Scientist: The target is a 2OG-Fe(II) oxygenase from an Alphaproteobacteria bacterium: MIARASTGMTRATVNNPLTGKAERVDSVRTNSQAQFPFAKLDVVMMLIKARMAAVSGIPVEGFEPPMVLHYAVGEEYRPHFDFFDLAVPGQAHIVAQAGQRVATFLVTLNDDFDGGETDFPRLNVRWRGKKGDALLFFNVDGANRPDPKTLHAGLPPTRGEKWLLSQWIRRPR

The starting minibinder is: MDERLERLRRILIPGPEDHHPVVVLRAEPDAITVDPGYLDRDGDSPAVRVTYAEFREEFRERLAR

Predicted structure:
Amino acid sequence: MIARASTGMTRATVNNPLTGKAERVDSVRTNSQAQFPFAKLDVVMMLIKARMAAVSGIPVEGFEPPMVLHYAVGEEYRPHFDFFDLAVPGQAHIVAQAGQRVATFLVTLNDDFDGGETDFPRLNVRWRGKKGDALLFFNVDGANRPDPKTLHAGLPPTRGEKWLLSQWIRRPR
Amino acid sequence: MDERLERLRRILIPGPEDHHPVVVLRAEPDAITVDPGYLDRDGDSPAVRVTYAEFREEFRERLAR
């Protein structure tokens, strides 16, 4: 991953909750099973647009470059939010430049591991998909405010390694 | 009355008290299952399977805005 593309991530690394690795898709070895959901990205975008239009009336565009997240045994993504906090000046600048992260789309790239669930403790949801399954969550609520119910963690694998595609979706400025 | 499509609308446009931000998606060649990732108040899964054609037809007006 090229360092200059990670400005916001660089600030987060002071207390970086991710002990695994993240890199851009252009270097990712995805197998054919993981590619199946990508052929239907228009439907995923329609789902996002339908929900966001119903809640906010604001159209959605602007996928960030997708990232691959990798977790070895014991590595984790500690509890965090995907939305940016406008009370934090560096994050307010990111939102002013490129919009808020209104939705997150996660794709399970493999399932030959144990543990490694995606956990939403404030929603009592713990999810581990089969290869090719996806999780879509909305980082803003019905009033278009950052939703603290979306606090989530990537729990550590206990056997094998976990590969996950992460796609963040921004609201237009 | 199409109960399946009504459940899909509820997953996508939840009421204020039922807002749940997480949806699980399971894609097949011609269909998608949309699952809110938890059991409903009756202990049943409200997951909905729709073809891509059905989805596009149902939400055509909402997405044309």
């Amino acid at each position: 991953m090229i360092a200059r593309a990670s400005t916001g991530m660089t600030r987060a690394t002071v207390n970086n909750p991710l002990t695994g690795k993240a890199e851009r898709v252009d270097s990712v070895r995805t197998n054919s099973q993981a590619q199946f959901p990508f052929a239907k990205l228009d439907v995923v975008m329609m789902l996002i647009k339908a929900r966001m239009a119903a809640v906010s009336g604001i159209p959605v565009e602007g996928f960030e470059p997708p990232m691959v997240l990798h977790y070895a045994v014991g590595e984790e993504y500690r509890p965090h939010f995907d939305f940016f906090d406008l009370a934090v000046p560096g994050q307010a600048h990111i939102v002013a430049q490129a919009g808020q992260r209104v939705a997150t789309f996660l794709v399970t790239l493999n399932d030959d591991f144990d543990g490694g669930e995606t956990d939403f403790p404030r929603l009592n949801v713990r999810w581990r998909g089969k290869k090719g399954d996806a999780l879509l969550f909305f980082n803003v609520d019905g009033a278009n405010r950052p939703d603290p119910k979306t606090l989530h963690a990537g729990l550590p694998p206990t056997r094998g390694e976990k590969w996950l595609l992460s796609q963040w979706i921004r609201r237009p400025r | 009355m199409d109960e399946r499509l009504e459940r899909l609308r509820r997953i996508l446009i939840p009421g204020p008290e039922d807002h749940h931000p997480v949806v699980v998606l399971r894609a097949e060649p011609d269909a998608i299952t949309v699952d809110p990732g938890y059991l409903d108040r009756d202990g049943d899964s409200p997951a909905v399977r729709v073809t891509y054609a059905e989805f596009r037809e149902e939400f055509r007006e909402r997405l044309a805005r």

Where does it sit?

Colleague: Binder residues 21 to 25 pair backbone to backbone with the target strand spanning A134 to F138, while the binder's helices lie near target M46, L47 and R51. All structures and outcomes here are model predictions, plausible but unconfirmed by measurement.

Scientist: The start is our first reference. What about V to L at position 22?

Colleague: V22 touches target F120, L135 and F137. Predicted binding holds steady, so valine stays. Leucine trades L135 for target L123 and V125, apparently an even exchange within one hydrophobic patch.

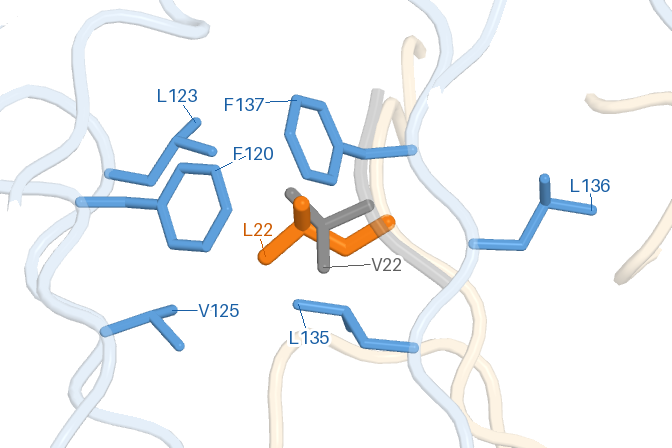
V to L at position 22, old side chain gray and new orange, with target residues including F120, L123 and F137 in blue. Throughout, dashed lines are the polar contacts of just the one model drawn; the text counts only contacts that most of the models share.

Scientist: And L to H at position 12, Y to F at 52, F to W at 55 and L to G at 63?

Colleague: The originals cover target residues including V43, M46 and L47. The modelled interface deteriorates sharply. No reliable pose emerges, and no single mutation can be blamed.

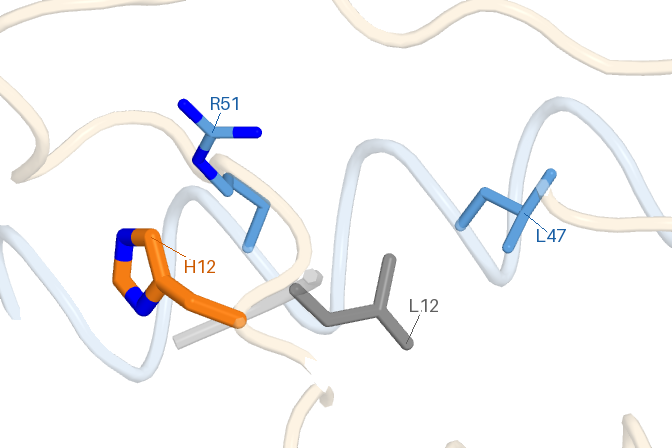
L to H at position 12, overlaid on the earlier pose, with target L47 and R51.

Scientist: H to Y at position 19?

Colleague: H19 hydrogen-bonds to target R51. Expected binding is similar, and the reference stands. Tyrosine reaches target D141 and the V140 backbone instead, perhaps replacing one bond with an equivalent.

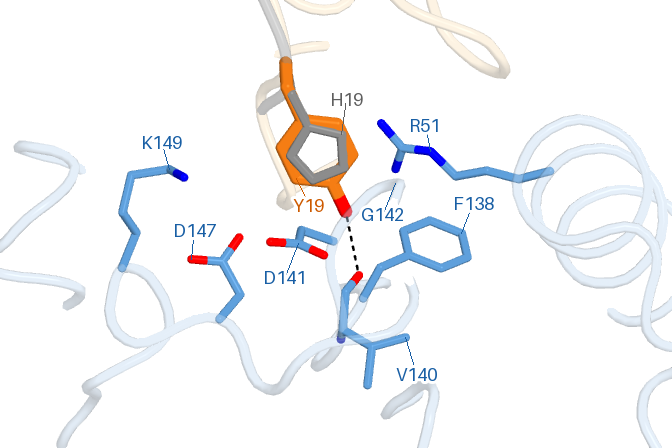
H to Y at position 19, with target R51, V140 and D141.

Scientist: R to K at position 26?

Colleague: R26 rests against target D133. This round leaves predicted binding about level, so arginine remains. Lysine forms a salt bridge with D133; either positive side chain seems acceptable.

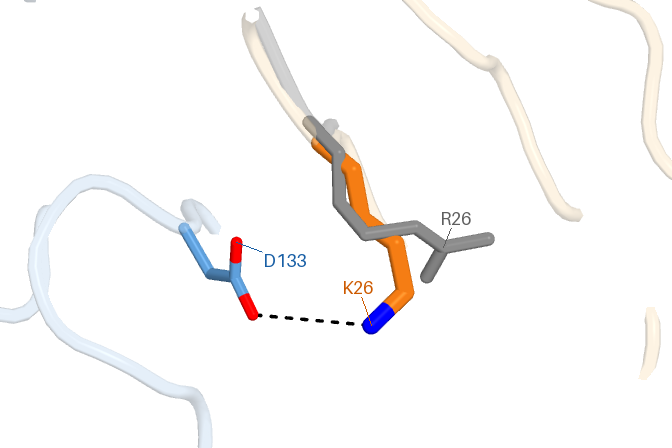
R to K at position 26, with target D133.

Scientist: I to E at position 11?

Colleague: The I11 backbone hydrogen-bonds to target R51. The mutation is predicted to impair binding. Glutamate finds no lasting partner and the binder shifts, losing packing against target L47 and R51, which may contribute.

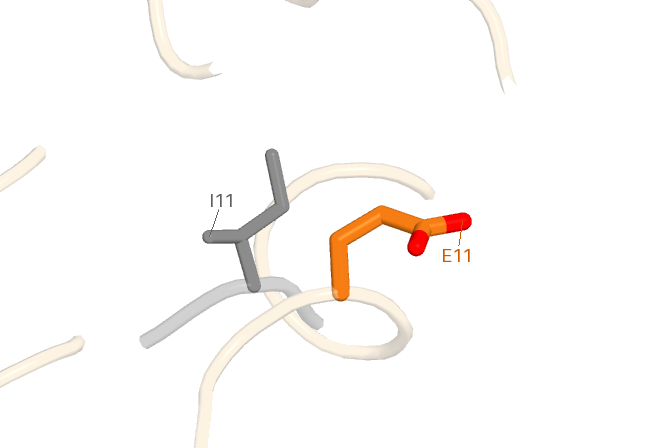
E replacing I at binder position 11.

Scientist: E to A at position 58?

Colleague: E58, in the second helix, has no stable target contact. The modelled interface improves greatly, making this the reference. Alanine has none either, but the pose shifts, giving up some packing on target L47 and R51. Binder L12 now meets target F138, binder R56 meets G57, and binder F59 meets A103. The effect looks indirect, perhaps through reseating the helix.

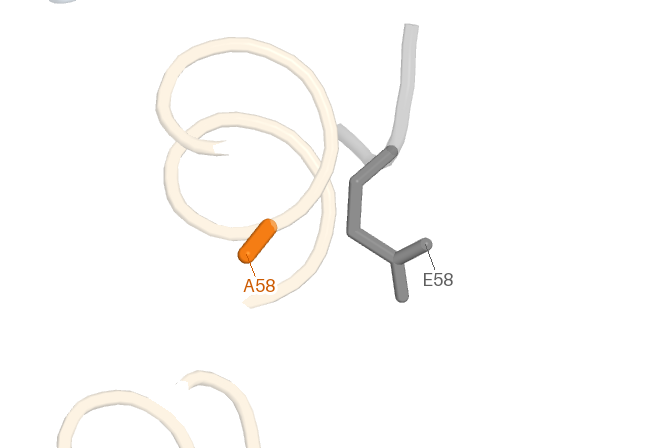
E to A at position 58, with the old binder overlaid on the new pose.

Scientist: What of L to F at position 25, E to P at 28, F to L at 55 and F to V at 59?

Colleague: E28 grazes target R51; the others cover a hydrophobic surface around target L136. This is expected to be a much weaker binder, with no dependable pose. Smaller helix side chains may underfill the site, or proline may disturb the strand.

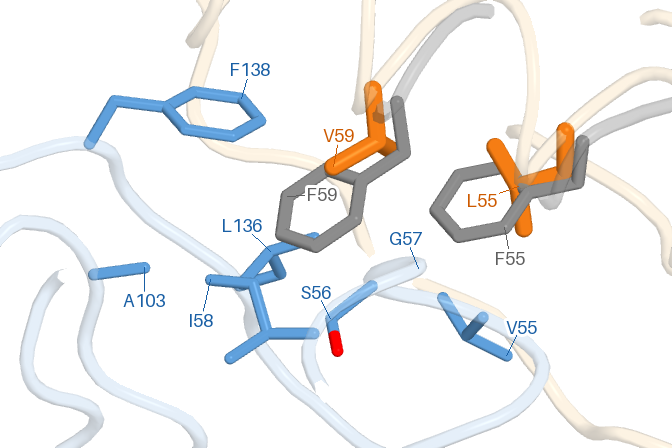
F to V at position 59 and F to L at 55, with target V55, L136 and F138.

Scientist: E to A at position 6?

Colleague: E6, in the first helix, does not engage the target. Predicted binding hardly moves, and the mutation is dropped. Alanine finds no partner either, which probably explains it.

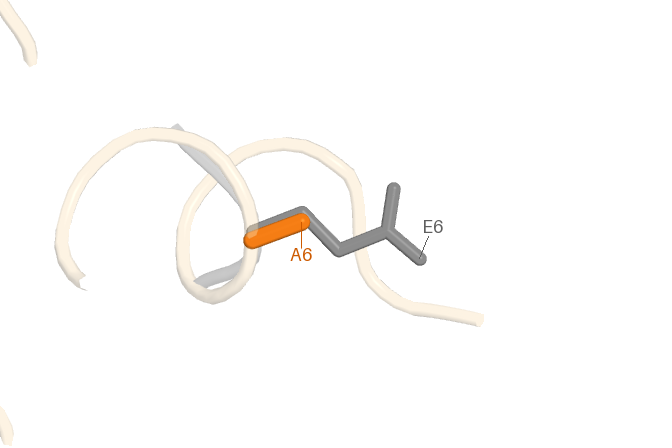
E to A at binder position 6.

Scientist: L to R at position 63?

Colleague: L63 lies against target I58, V102 and F138. The modelled interface deteriorates. Arginine turns to target I169, P172 and the R170 backbone, seemingly a poor substitute for leucine's hydrophobic fit.

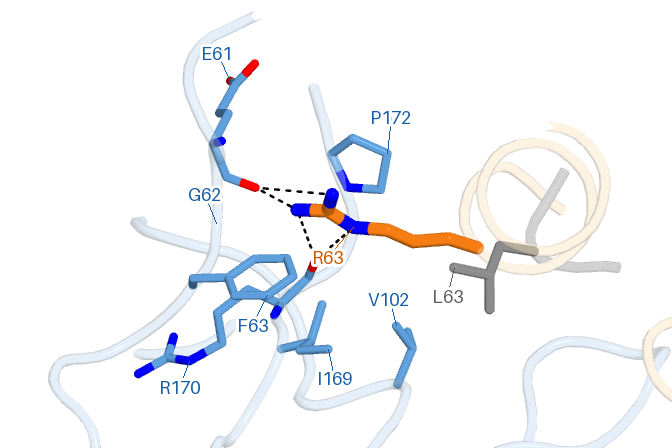
L to R at position 63, with target I169, R170 and P172.

Scientist: How about L to I at position 25, F to L at 59, R to M at 60 and L to M at 63?

Colleague: L25 and F59 share target F105 and L136, R60 skims target S56 and G57, and L63 touches target I58. A weaker binder is expected. Position 25 loses F105, 63 loses I58, and 59 keeps only target F138. Thinner packing is a likely cause, though the mutations are not separated.

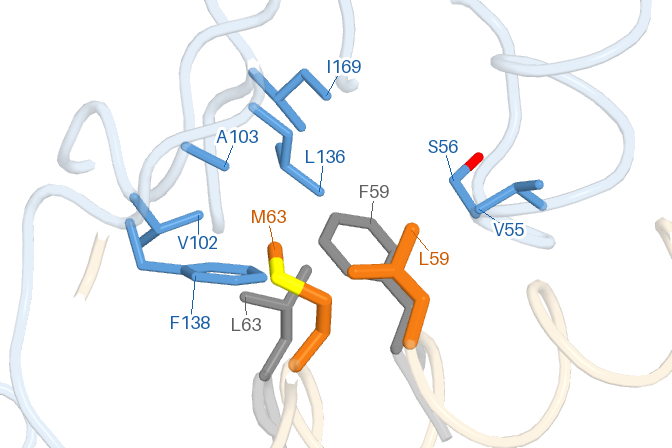
F to L at position 59 and L to M at 63, with target V102, A103 and F138.

Scientist: H to D at position 19, A to P at 27, D to A at 40 and R to A at 56?

Colleague: H19 now brushes target D141, D147 and K149, A27 grazes target R51, D40 has no steady partner, and R56 contacts target A54 and G57. The set is predicted to improve binding and becomes the reference. D19 forms a salt bridge with target K149, while binder P27, A56 and Y52 meet target G132, V55 and R51, respectively. Charge pairing and closer packing may both help.

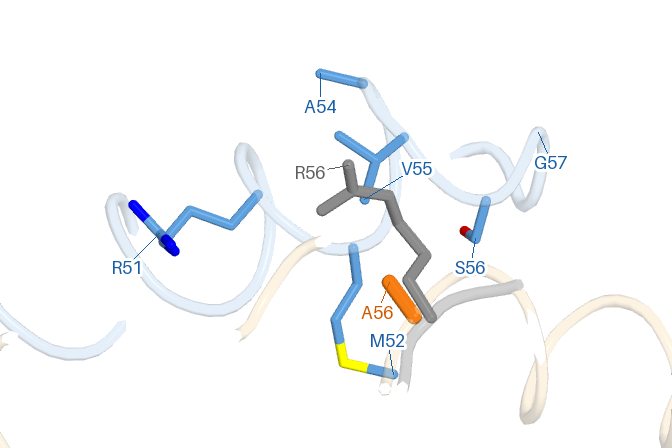
R to A at position 56, with target A54, V55 and G57.

Scientist: P to L at position 21, R to H at 26, F to Q at 55 and F to N at 59?

Colleague: P21 pairs with target F138, R26 touches target D133, and both phenylalanines cover target F105 and L136. The modelled interface deteriorates badly. The binder docks differently, with L21 at target A134, H26 at F138, and both new amides near V55. Polar groups probably cannot hold the hydrophobic patch.

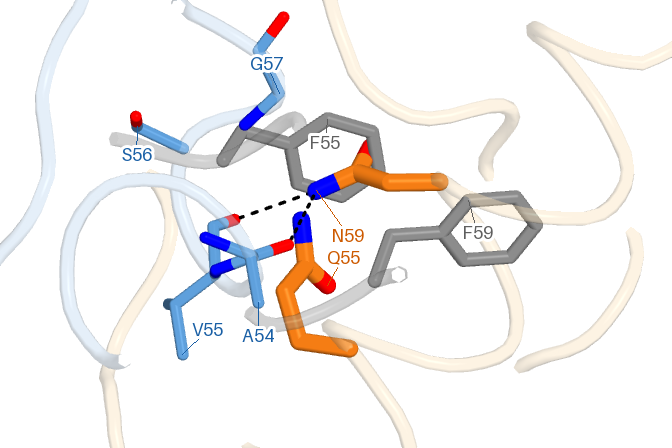
F to N at position 59 and F to Q at 55, old binder overlaid on the new pose, with target A54 to G57.

Scientist: V to I at position 22, D to R at 35, A to R at 56 and F to L at 59?

Colleague: V22 touches target F120, L135 and F137, D35 lacks a stable contact, A56 meets target V55, and F59 spans target M52, A103, F105, L136 and F138. This round is predicted to impair binding. I22 loses F137, R35 grazes target W127, R56 returns to target A54 and G57, and L59 reaches only target S56 and F138. Leucine again seems too small, though other mutations may contribute.

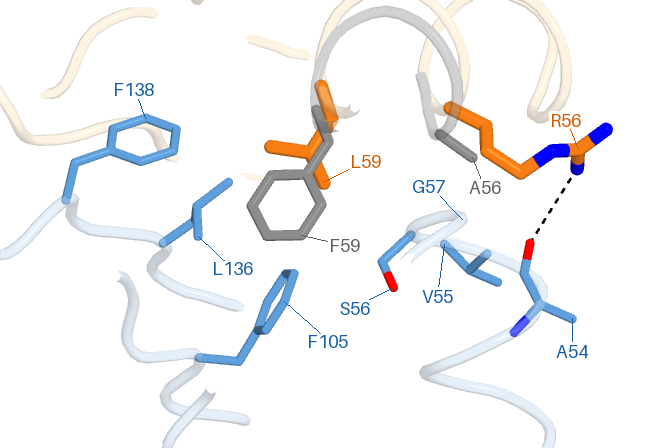
F to L at position 59 and A to R at 56, with target S56, F105 and F138.

Scientist: And D to Y at position 19, L to M at 39, F to Q at 59 and R to K at 62?

Colleague: In order, these contact target K149, V125, the F105 patch, and F138 plus the V140 backbone. The variant is expected to be a far weaker binder. M39 keeps its contact, but Y19 swaps the salt bridge for a hydrogen bond to target D147, Q59 touches only target S56, and K62 scarcely reaches F138. Lost aromatic packing plausibly compounds the polar losses.

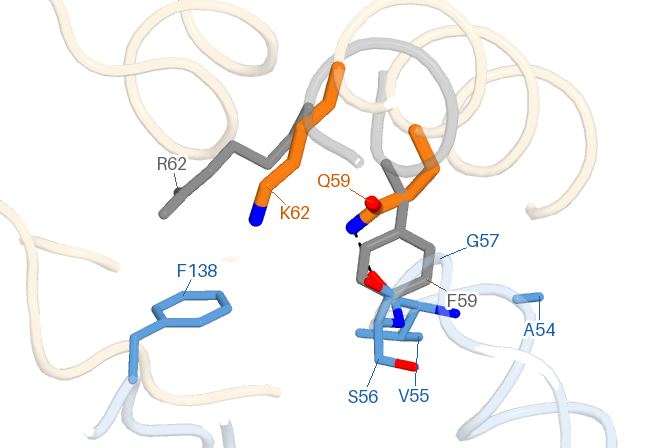
F to Q at position 59 and R to K at 62, old binder overlaid on the new pose, with target S56 and F138.

Scientist: Y to V at position 38, Y to I at 52, R to M at 62 and L to I at 63?

Colleague: The tyrosines touch target V125 and R51, R62 holds target F138 and V140, and L63 meets target I58 and V102. The modelled interface deteriorates. V38 and I52 make only glancing contact, M62 loses the V140 hydrogen bond, and I63 loses V102. Small losses probably accumulate.

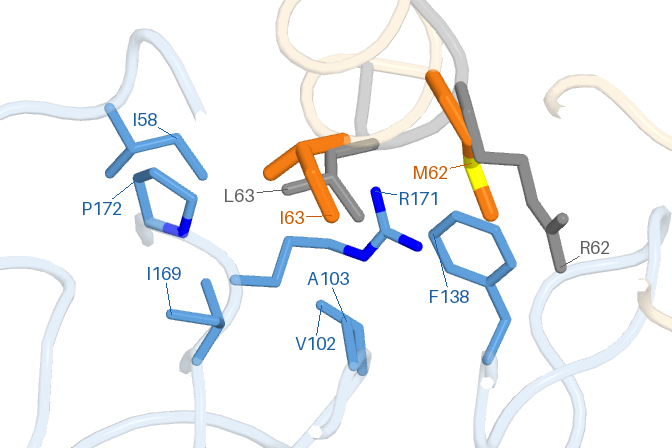
L to I at position 63 and R to M at 62, with target I58, V102 and F138.

Scientist: L to F at position 25 alone?

Colleague: L25 sits against target F105, A134 and L136. The mutation is predicted to impair binding. The ring keeps those partners and adds target V55, but binder P14, V22 and R62 lose target G142, F137 and V140, respectively. Its bulk may nudge the binder out of place.

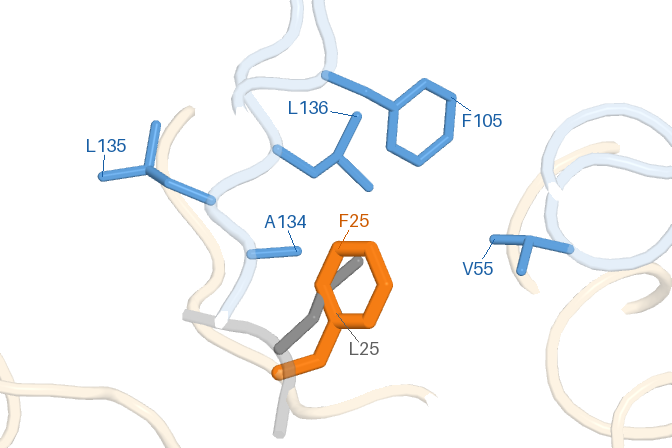
L to F at position 25, with target V55, F105 and L136.

Scientist: Which design comes out best?

Colleague: The one carrying E to A at position 58, H to D at 19, A to P at 27, D to A at 40 and R to A at 56. Its interface is confidently modelled, and it is expected to be a much stronger binder than the start: MDERLERLRRILIPGPEDDHPVVVLRPEPDAITVDPGYLARDGDSPAVRVTYAEFAEAFRERLAR

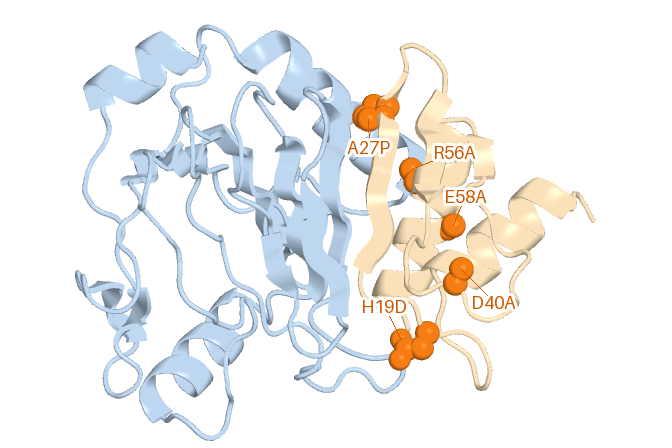
The final complex, target pale blue and binder pale orange, with side chains that differ from the start as orange spheres.

Scientist: So what does this target want?

Colleague: The predictions favor binder residues 21 to 25 paired with target A134 to F138, with valine or leucine at 22 and leucine at 25. Alongside, they favor a helix with alanine at 58 that presents F55, F59 and L63 to the target's hydrophobic surface. Around that core, they suggest aspartate at 19 for target K149, arginine at 62 for the target V140 backbone, and tyrosines at 38 and 52. They disfavor glutamate at 11, phenylalanine at 25, arginine at 63 and, judging only from combined mutations, smaller or polar side chains at 55 and 59.